The target is pyridoxamine 5'-phosphate oxidase: MDYLKTLVQEIHSVVMATVDEAGNPHTSVMDMMLEDGQTVYFLTASFKSLFKRLKDDGRASVTGMTQGNGTRERKSITLTGQVEHIGKEKLEDLLAAKPYMYDIYPTEEGRSFLEVFRFKHAKGEFYDLTQLPPFQDNFEIKL

The starting design is a 69-residue minibinder: NNHVFQFKDPADSARADELVEQAEQGTLTFRGFDDLLKLLKKAQDEGLGDDAEVLAEVLNQVNDDFLFP

Structure prediction before any mutation:
């Protein structure tokens, strides 16, 4: 199974948990935008508090699920680990893969604030509740 | 907000004042959000660190309200 493709193509939108300097959890909606068989890439704007948490601390856990009419029609992925900031690397590839970003940030000035992150190390869990018994598997990102 | 913007073009400072007020009142439009992004970039280009910091904080709050990535 190709869990990174499932995460980017079938799930796409996840809830991301991060931790501030005081140790408090925060959640954000995040889009998993591109995968290369080794990791997943996402972006956020450099003026956001999320950006600072990702850049300065980098611990993150994401979870998302496929569409469906209830639990028995869904698959889910949780990915927990350390992200790293890679600046503008692959930014054009992310925008090309997800052109709706041009509707959100229509100008070059606005897009100049977008910067890319990827998971450097992470442990993944996959659940498929469309089967009986439910299928569970684990995977890893290790860059 | 008691901040005084110091853009080279006074029209930019006036626009920044207007947009910050709209953000504080919850009436900022998507066009206003985009104008704030342009002004932040311009503040950085003009070396206006204090102006840029204020605009970045406003954008951070507004972006959280819109739930943008």
């Amino acid at each position: 199974m190709d869990y990174l493709k499932t995460l980017v193509q079938e799930i796409h939108s996840v809830v991301m948990a991060t931790v501030d300097e005081a140790g408090n959890p925060h959640t954000s909606v995040m889009d998993m935008m591109l995968e290369d068989g080794q990791t997943v890439y996402f972006l956020t704007a450099s003026f956001k508090s999320l950006f600072k948490r990702l850049k300065d601390d980098g611990r993150a856990s994401v979870t998302g699920m496929t569409q469906g009419n209830g639990t028995r029609e869904r698959k889910s992925i949780t990915l927990t680990g350390q992200v790293e900031h890679i600046g503008k690397e692959k930014l054009e590839d992310l925008l090309a893969a997800k052109p709706y970003m041009y509707d959100i940030y229509p100008t070059e000035e606005g897009r100049s604030f977008l910067e890319v992150f990827r998971f450097k190390h992470a442990k993944g869990e996959f659940y498929d509740l469309t089967q009986l018994p439910p299928f569970q598997d684990n995977f890893e990102i290790k860059l | 907000n008691n901040h005084v913007f110091q853009f080279k073009d006074p029209a930019d400072s006036a626009r920044a004042d207007e947009l910050v007020e709209q953000a504080e009142q919850g009436t900022l439009t998507f066009r206003g959000f985009d104008d704030l992004l342009k002004l932040l970039k311009k503040a950085q280009d003009e070396g206006l660190g204090d102006d840029a910091e204020v605009l970045a904080e406003v954008l951070n709050q507004v972006n959280d309200d819109f739930l943008f990535p």

The site on the target combines aromatic and aliphatic side chains, including Phe47, Ile104, Tyr105 and Phe113, with polar ones such as Lys48, Ser49 and Glu109. The binder faces it with helix 2, helix 3 and a C-terminal loop. Every structure and outcome described here is computed, and none has been measured. Each design is built on and compared with the best one so far, called the reference, which at first is the starting design.

What happens with K41F+N60I? Binder Lys41, in helix 2, rests against target Phe113, while Asn60, in helix 3, touches target Lys48 and hydrogen-bonds to Ser49. The calculation strongly disfavors the pair and finds no reliable binding arrangement. Isoleucine cannot make asparagine's side-chain hydrogen bonds, a plausible cost, though either substitution could be responsible.

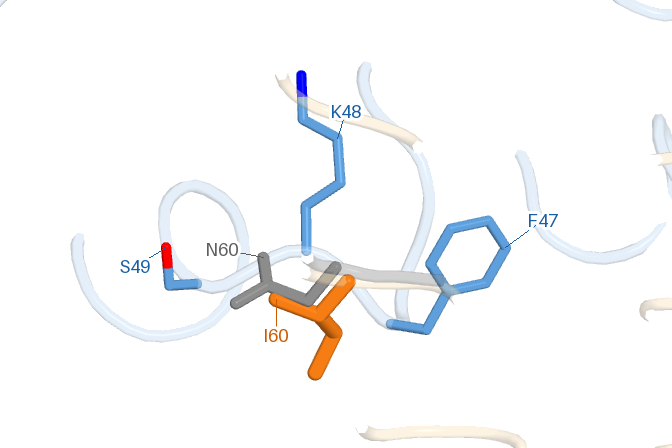
N60I beside target Phe47, Lys48 and Ser49, with the old side chain in gray, the new one in orange and target residues in blue. Here and below, any dashes link polar atoms that lie close in one sampled model; the description keeps to bonds found in a majority of the models.

How does N63A+F68A fare? Asn63, in binder helix 3, contacts target Phe47 and hydrogen-bonds to Lys48 and Tyr105. Phe68, in the binder's loop, lies against target Ile104 and bonds to Lys48 through its own backbone. This design is strongly favored and becomes the reference. Ala63 still touches Lys48, Ala68 keeps the backbone bond and meets Tyr105, and binder Pro69 gains contact with target Leu43 and Tyr105. Together, the smaller side chains may let the loop settle closer.

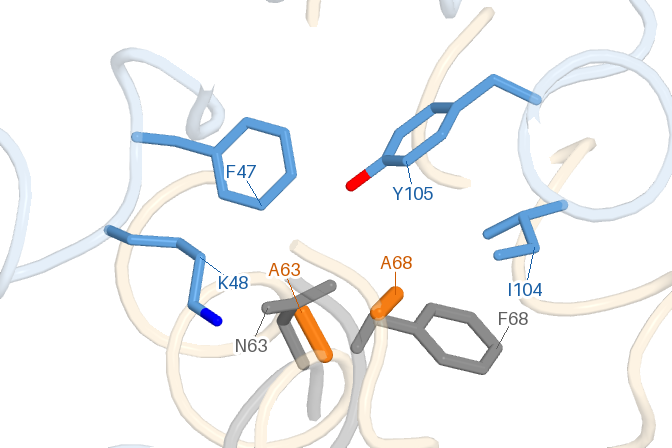
N63A+F68A with target Phe47, Lys48, Ile104 and Tyr105.

What does A56G+D64L do to binder helix 3? Ala56 only grazes target Phe47, and Asp64 forms a salt bridge with target Lys48. The result is disfavored by the calculation. Leu64 finds no lasting partner, Gly56 remains marginal, and binder Ala68 loses target Tyr105. Both the missing charge pair and glycine's tendency to loosen helices could contribute.

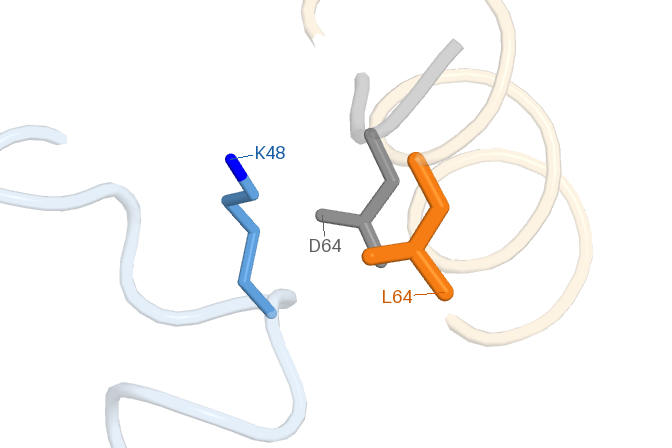
D64L next to target Lys48.

What if the binder's last residue changes, as in P69L? Pro69 nestles among target Leu43, Met101, Ile104 and Tyr105, with a backbone hydrogen bond to the tyrosine. Leucine is strongly disfavored. It keeps that bond, adds one to target Lys48 and reaches target Asp31, but no longer packs against Leu43 or Tyr105. Binder Leu67 gains contacts, while binder Phe33 and Leu37 both lose Tyr105. Proline's compact ring may suit the site without disturbing helix 2.

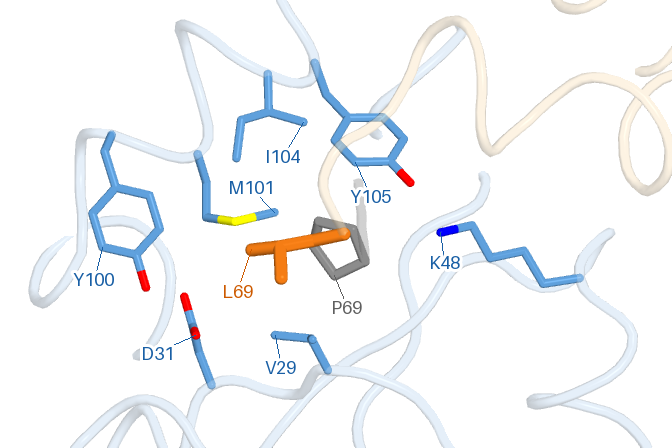
P69L among target Asp31, Lys48, Met101, Ile104 and Tyr105.

How do the aromatic rings of Q44W+N60F compare with the amides they replace? Gln44, in binder helix 2, brushes target Phe113, and binder Asn60 hydrogen-bonds to both the backbone and side chain of target Ser49. The calculation disfavors this design by a wide margin and cannot place it with confidence. Added bulk or lost hydrogen bonds might explain that.

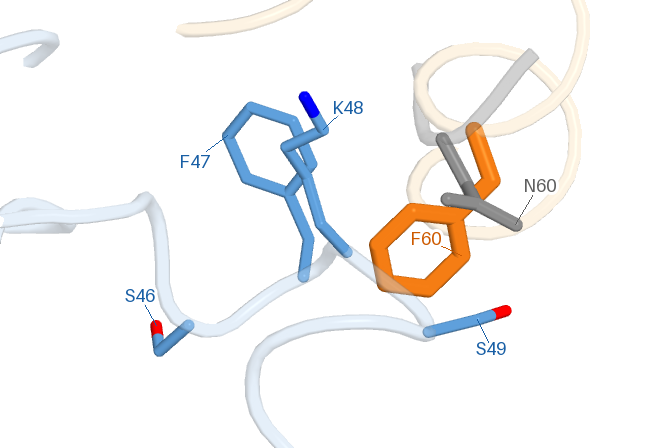
N60F, laid onto the reference's pose, near target Phe47, Lys48 and Ser49.

What comes of enlarging two helix 3 residues with A56I+L59Y? Binder Leu59 leans on target Phe47, a ring that Ala56 scarcely reaches. The pair is strongly disfavored, and no dependable complex emerges. Crowding around Phe47 is a reasonable guess, though it cannot be assigned to either substitution.

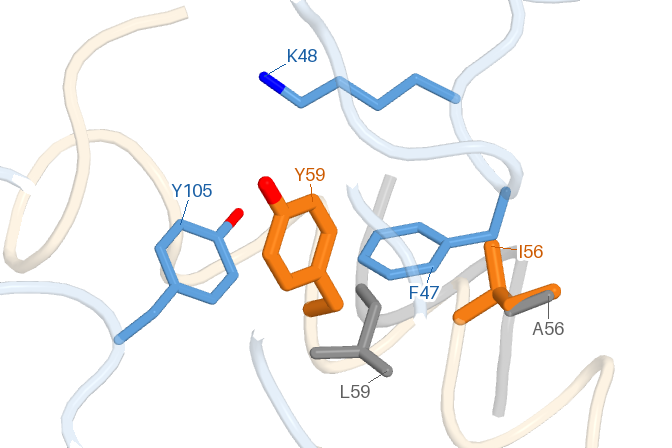
A56I+L59Y with target Phe47, Lys48 and Tyr105.

And L40Q by itself? Leu40, in binder helix 2, contacts the rings of target Phe47 and Phe113. Glutamine is strongly disfavored by the calculation, which leaves the binder's position uncertain. The two side chains are similar in size, so the likely problem is burying a polar amide against nonpolar rings.

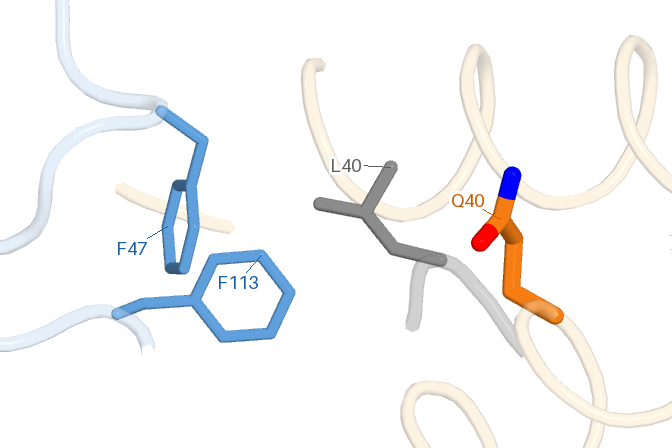
L40Q beside target Phe47 and Phe113.

Where does K41Q+N60W rank? Binder Lys41 lies along target Glu109 and Phe113, while binder Asn60 touches target Lys48 and bonds to Ser49. The calculation heavily disfavors the combination and gives no trustworthy pose. Tryptophan may be too large for the asparagine's place, and glutamine removes a positive charge near Glu109, but their effects cannot be separated.

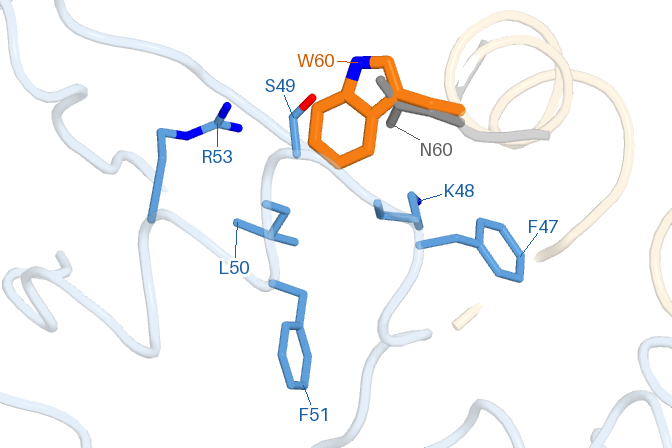
N60W, overlaid on the reference's pose, with target residues including Phe47, Lys48 and Ser49.

What about F33I+N60R? Phe33, in binder helix 2, meets target Tyr105, and Asn60 is the binder's hydrogen-bonding partner for target Ser49. This design is strongly disfavored. Ile33 makes no steady contact, and Arg60 lies against target Phe47 and Lys48 without bonding to Ser49. Binder Asp64 takes up Ser49 but loses its salt bridge to Lys48. The pair appears to trade away aromatic packing while rearranging the polar contacts.

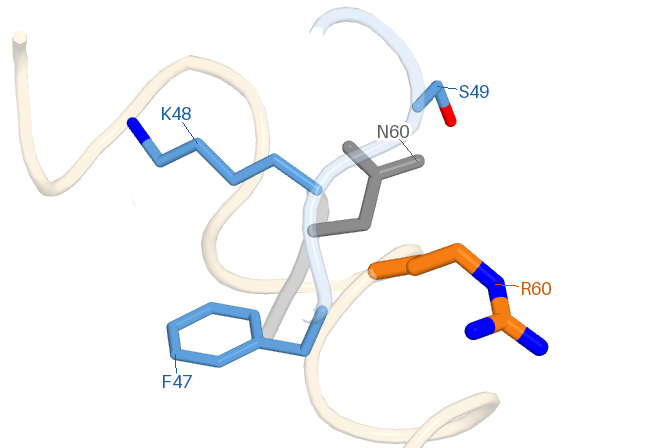
N60R alongside target Phe47, Lys48 and Ser49.

Does swapping one isomer for another in L37I make a difference? Leu37, in binder helix 2, touches target Phe47, Tyr105, Gly110 and Phe113. The calculation disfavors the swap. Ile37 keeps the same partners and binder Gln44 gains Phe113, so the contacts do not explain the result. Isoleucine branches closer to the backbone and may sit less comfortably in a helix.

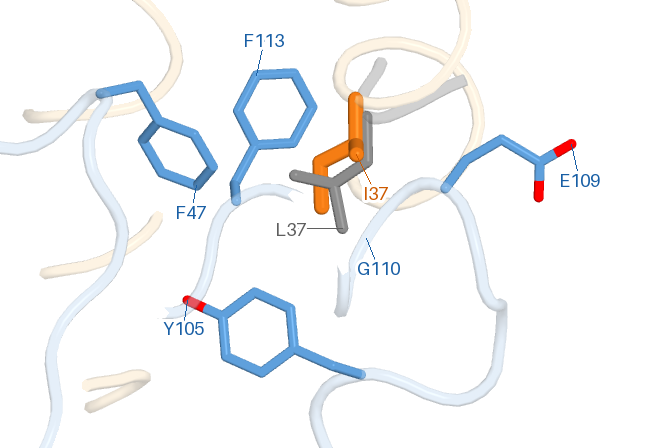
L37I amid target Phe47, Tyr105, Gly110 and Phe113.

How does binder helix 2 respond to F30S+K41M? Phe30 rests on target Asp103 and Ile104, and Lys41 on target Glu109 and Phe113. The design is disfavored. Met41 retains the lysine's partners, but Ser30 has no consistent contact, and binder Ala68 and Pro69 stop packing against target Tyr105. Serine may be too short to reach the target, and the lost charge at position 41 could also matter.

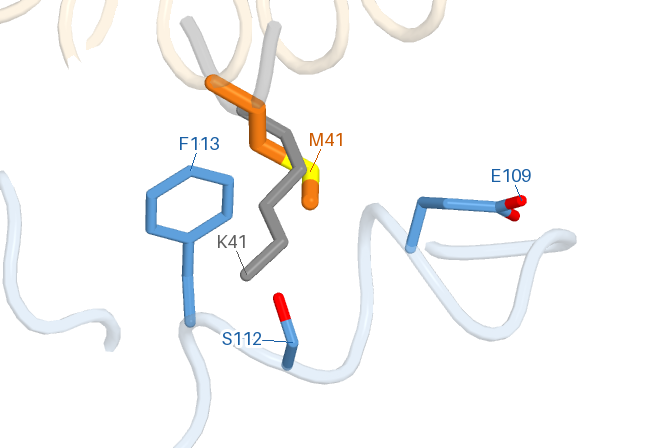
K41M with target Glu109, Ser112 and Phe113.

Which way does K38Y+A56V go? Lys38, in binder helix 2, contacts target Thr107, while binder Ala56 lies at the fringe of target Phe47. The calculation disfavors this pair. Val56 now packs against Phe47, and binder Asn60 and Pro69 gain hydrogen bonds to the target's backbone. However, Tyr38 has no stable partner and binder Asp34 loses its bond to Thr107, losses that may outweigh the gains.

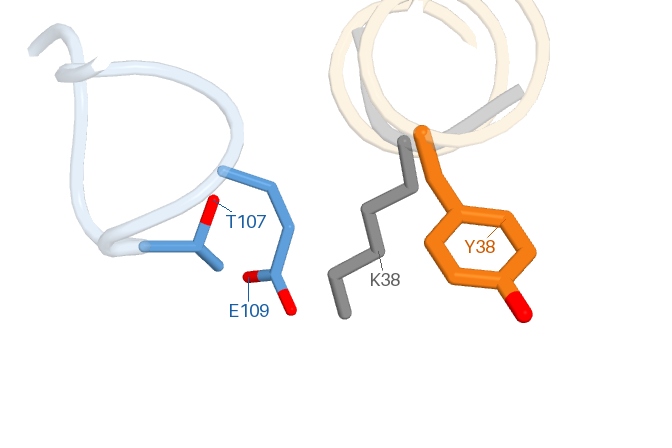
K38Y near target Thr107 and Glu109.

What follows from F30Q+L59A? Both replace hydrophobic binder residues, Phe30 against target Asp103 and Ile104, and Leu59 against target Phe47. Strongly favored by the calculation, this design becomes the reference. Gln30 hydrogen-bonds to the backbone of Ile104, and Ala59 still touches Phe47. Glutamine may reach a polar group that serine could not, and alanine may give Phe47 more room, but neither can be credited alone.

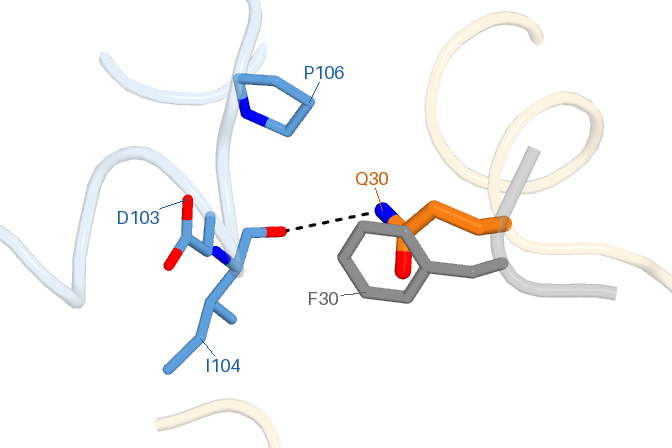
F30Q beside target Asp103, Ile104 and Pro106.

What is the effect of L67G? Leu67 sits in the binder's loop and has no persistent contact with the target. Glycine is favored, and the substitution is carried into the reference. Gly67 only skims target Ile104, but binder Pro69 gains a backbone-to-backbone hydrogen bond with target Ala45, while binder Phe33 loses target Tyr105. Glycine's flexibility probably helps the end of the chain meet that target strand.

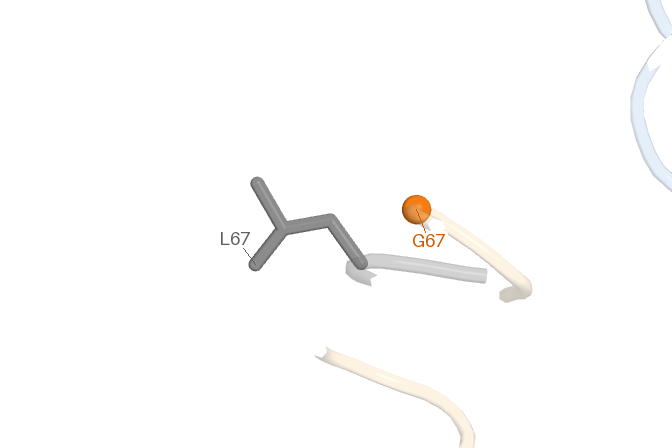
L67G in the binder, with no target residue close enough to be drawn.

How does N60H do on its own? In the current reference, binder Asn60 touches target Lys48 and hydrogen-bonds to the backbone of Ser49. The calculation disfavors histidine. His60 keeps the bond and packs against Ser49, but gives up Lys48. This suggests that asparagine's size and shape count as well as its ability to hydrogen-bond.

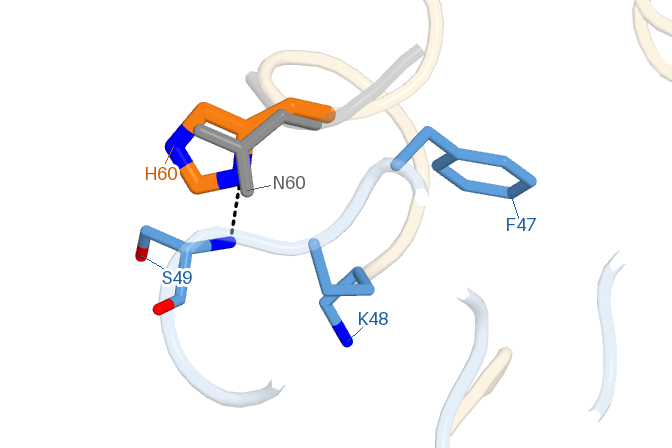
N60H with target Phe47, Lys48 and Ser49.

What does L37R+L40F bring to helix 2? Binder Leu37 now contacts target Phe47, Tyr105 and Gly110, and binder Leu40 contacts target Phe47 and Phe113. The pair is strongly disfavored, with no convincing placement on the target. Arginine would put a charge into a largely nonpolar patch and phenylalanine could crowd it, so either may be at fault.

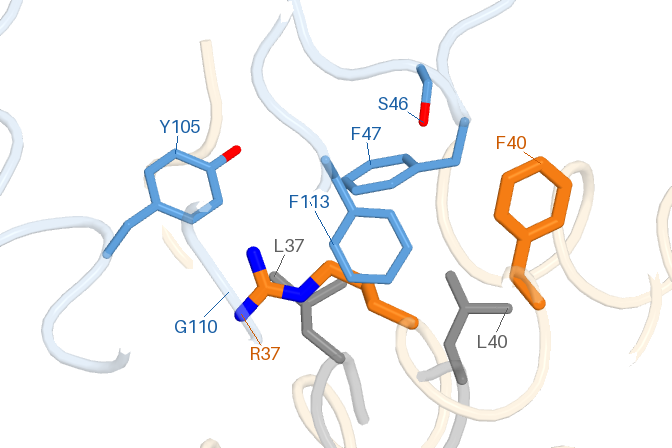
L37R+L40F among target Phe47, Tyr105, Gly110 and Phe113.

How is D34K+A59M received? Asp34, in binder helix 2, sits against target Pro106, and binder Ala59 against target Phe47. The calculation strongly disfavors this design. Both new residues keep those partners, and binder Leu37 and Gln44 gain target Phe113, but binder Lys38 loses target Thr107 and Glu109. Lys34 might repel Lys38 one helical turn away, or methionine might restore unwanted bulk beside Phe47.

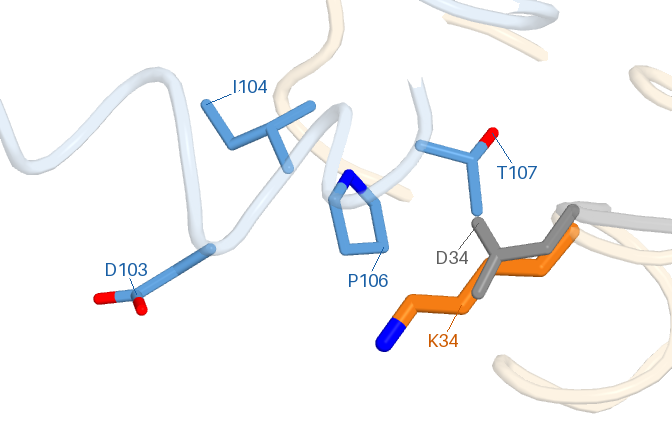
D34K near target Asp103, Ile104, Pro106 and Thr107.

The best design overall, strongly favored over the start by the calculation, carries F30Q+L59A+N63A+L67G+F68A: NNHVFQFKDPADSARADELVEQAEQGTLTQRGFDDLLKLLKKAQDEGLGDDAEVLAEVANQVADDFGAP

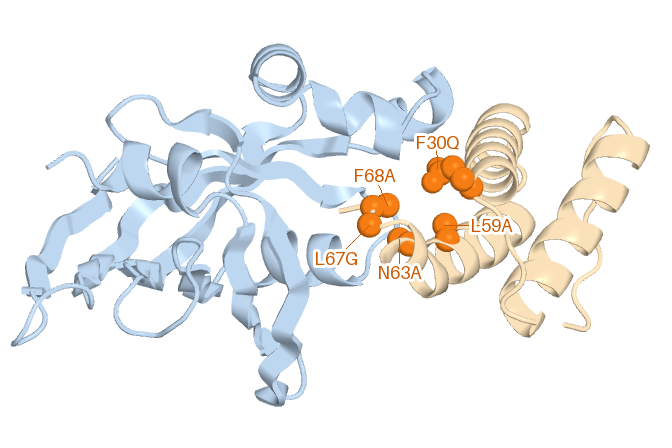
The whole final complex, with the target in pale blue, the binder in pale orange and side chains that differ from the start as orange spheres.

For this target, the predictions favor a binder whose helix 2 presents leucines at positions 37 and 40 to the aromatic patch of target Phe47, Tyr105 and Phe113. Polar residues flank them in the best model: binder Gln30 bonds to the backbone of target Ile104, binder Asp34 meets target Pro106, and binder Lys38 and Lys41 lie beside target Glu109.

On helix 3, the predictions favor small side chains at 59 and 63, asparagine at 60 to hydrogen-bond with target Ser49, and aspartate at 64 to pair with target Lys48. In the binder's loop they favor Gly67 and Ala68 leading to Pro69, which fits among target Met30, Leu43, Met101, Ile104 and Tyr105 while the loop's backbone supplies hydrogen bonds.

The clearest things to avoid for predicted binding come from single substitutions: isoleucine at 37, a polar amide at 40, histidine at 60 and leucine at 69. Paired substitutions argue, less directly, against bulky residues at 59 and 60 and against removing the charged side chains around the hydrophobic patch.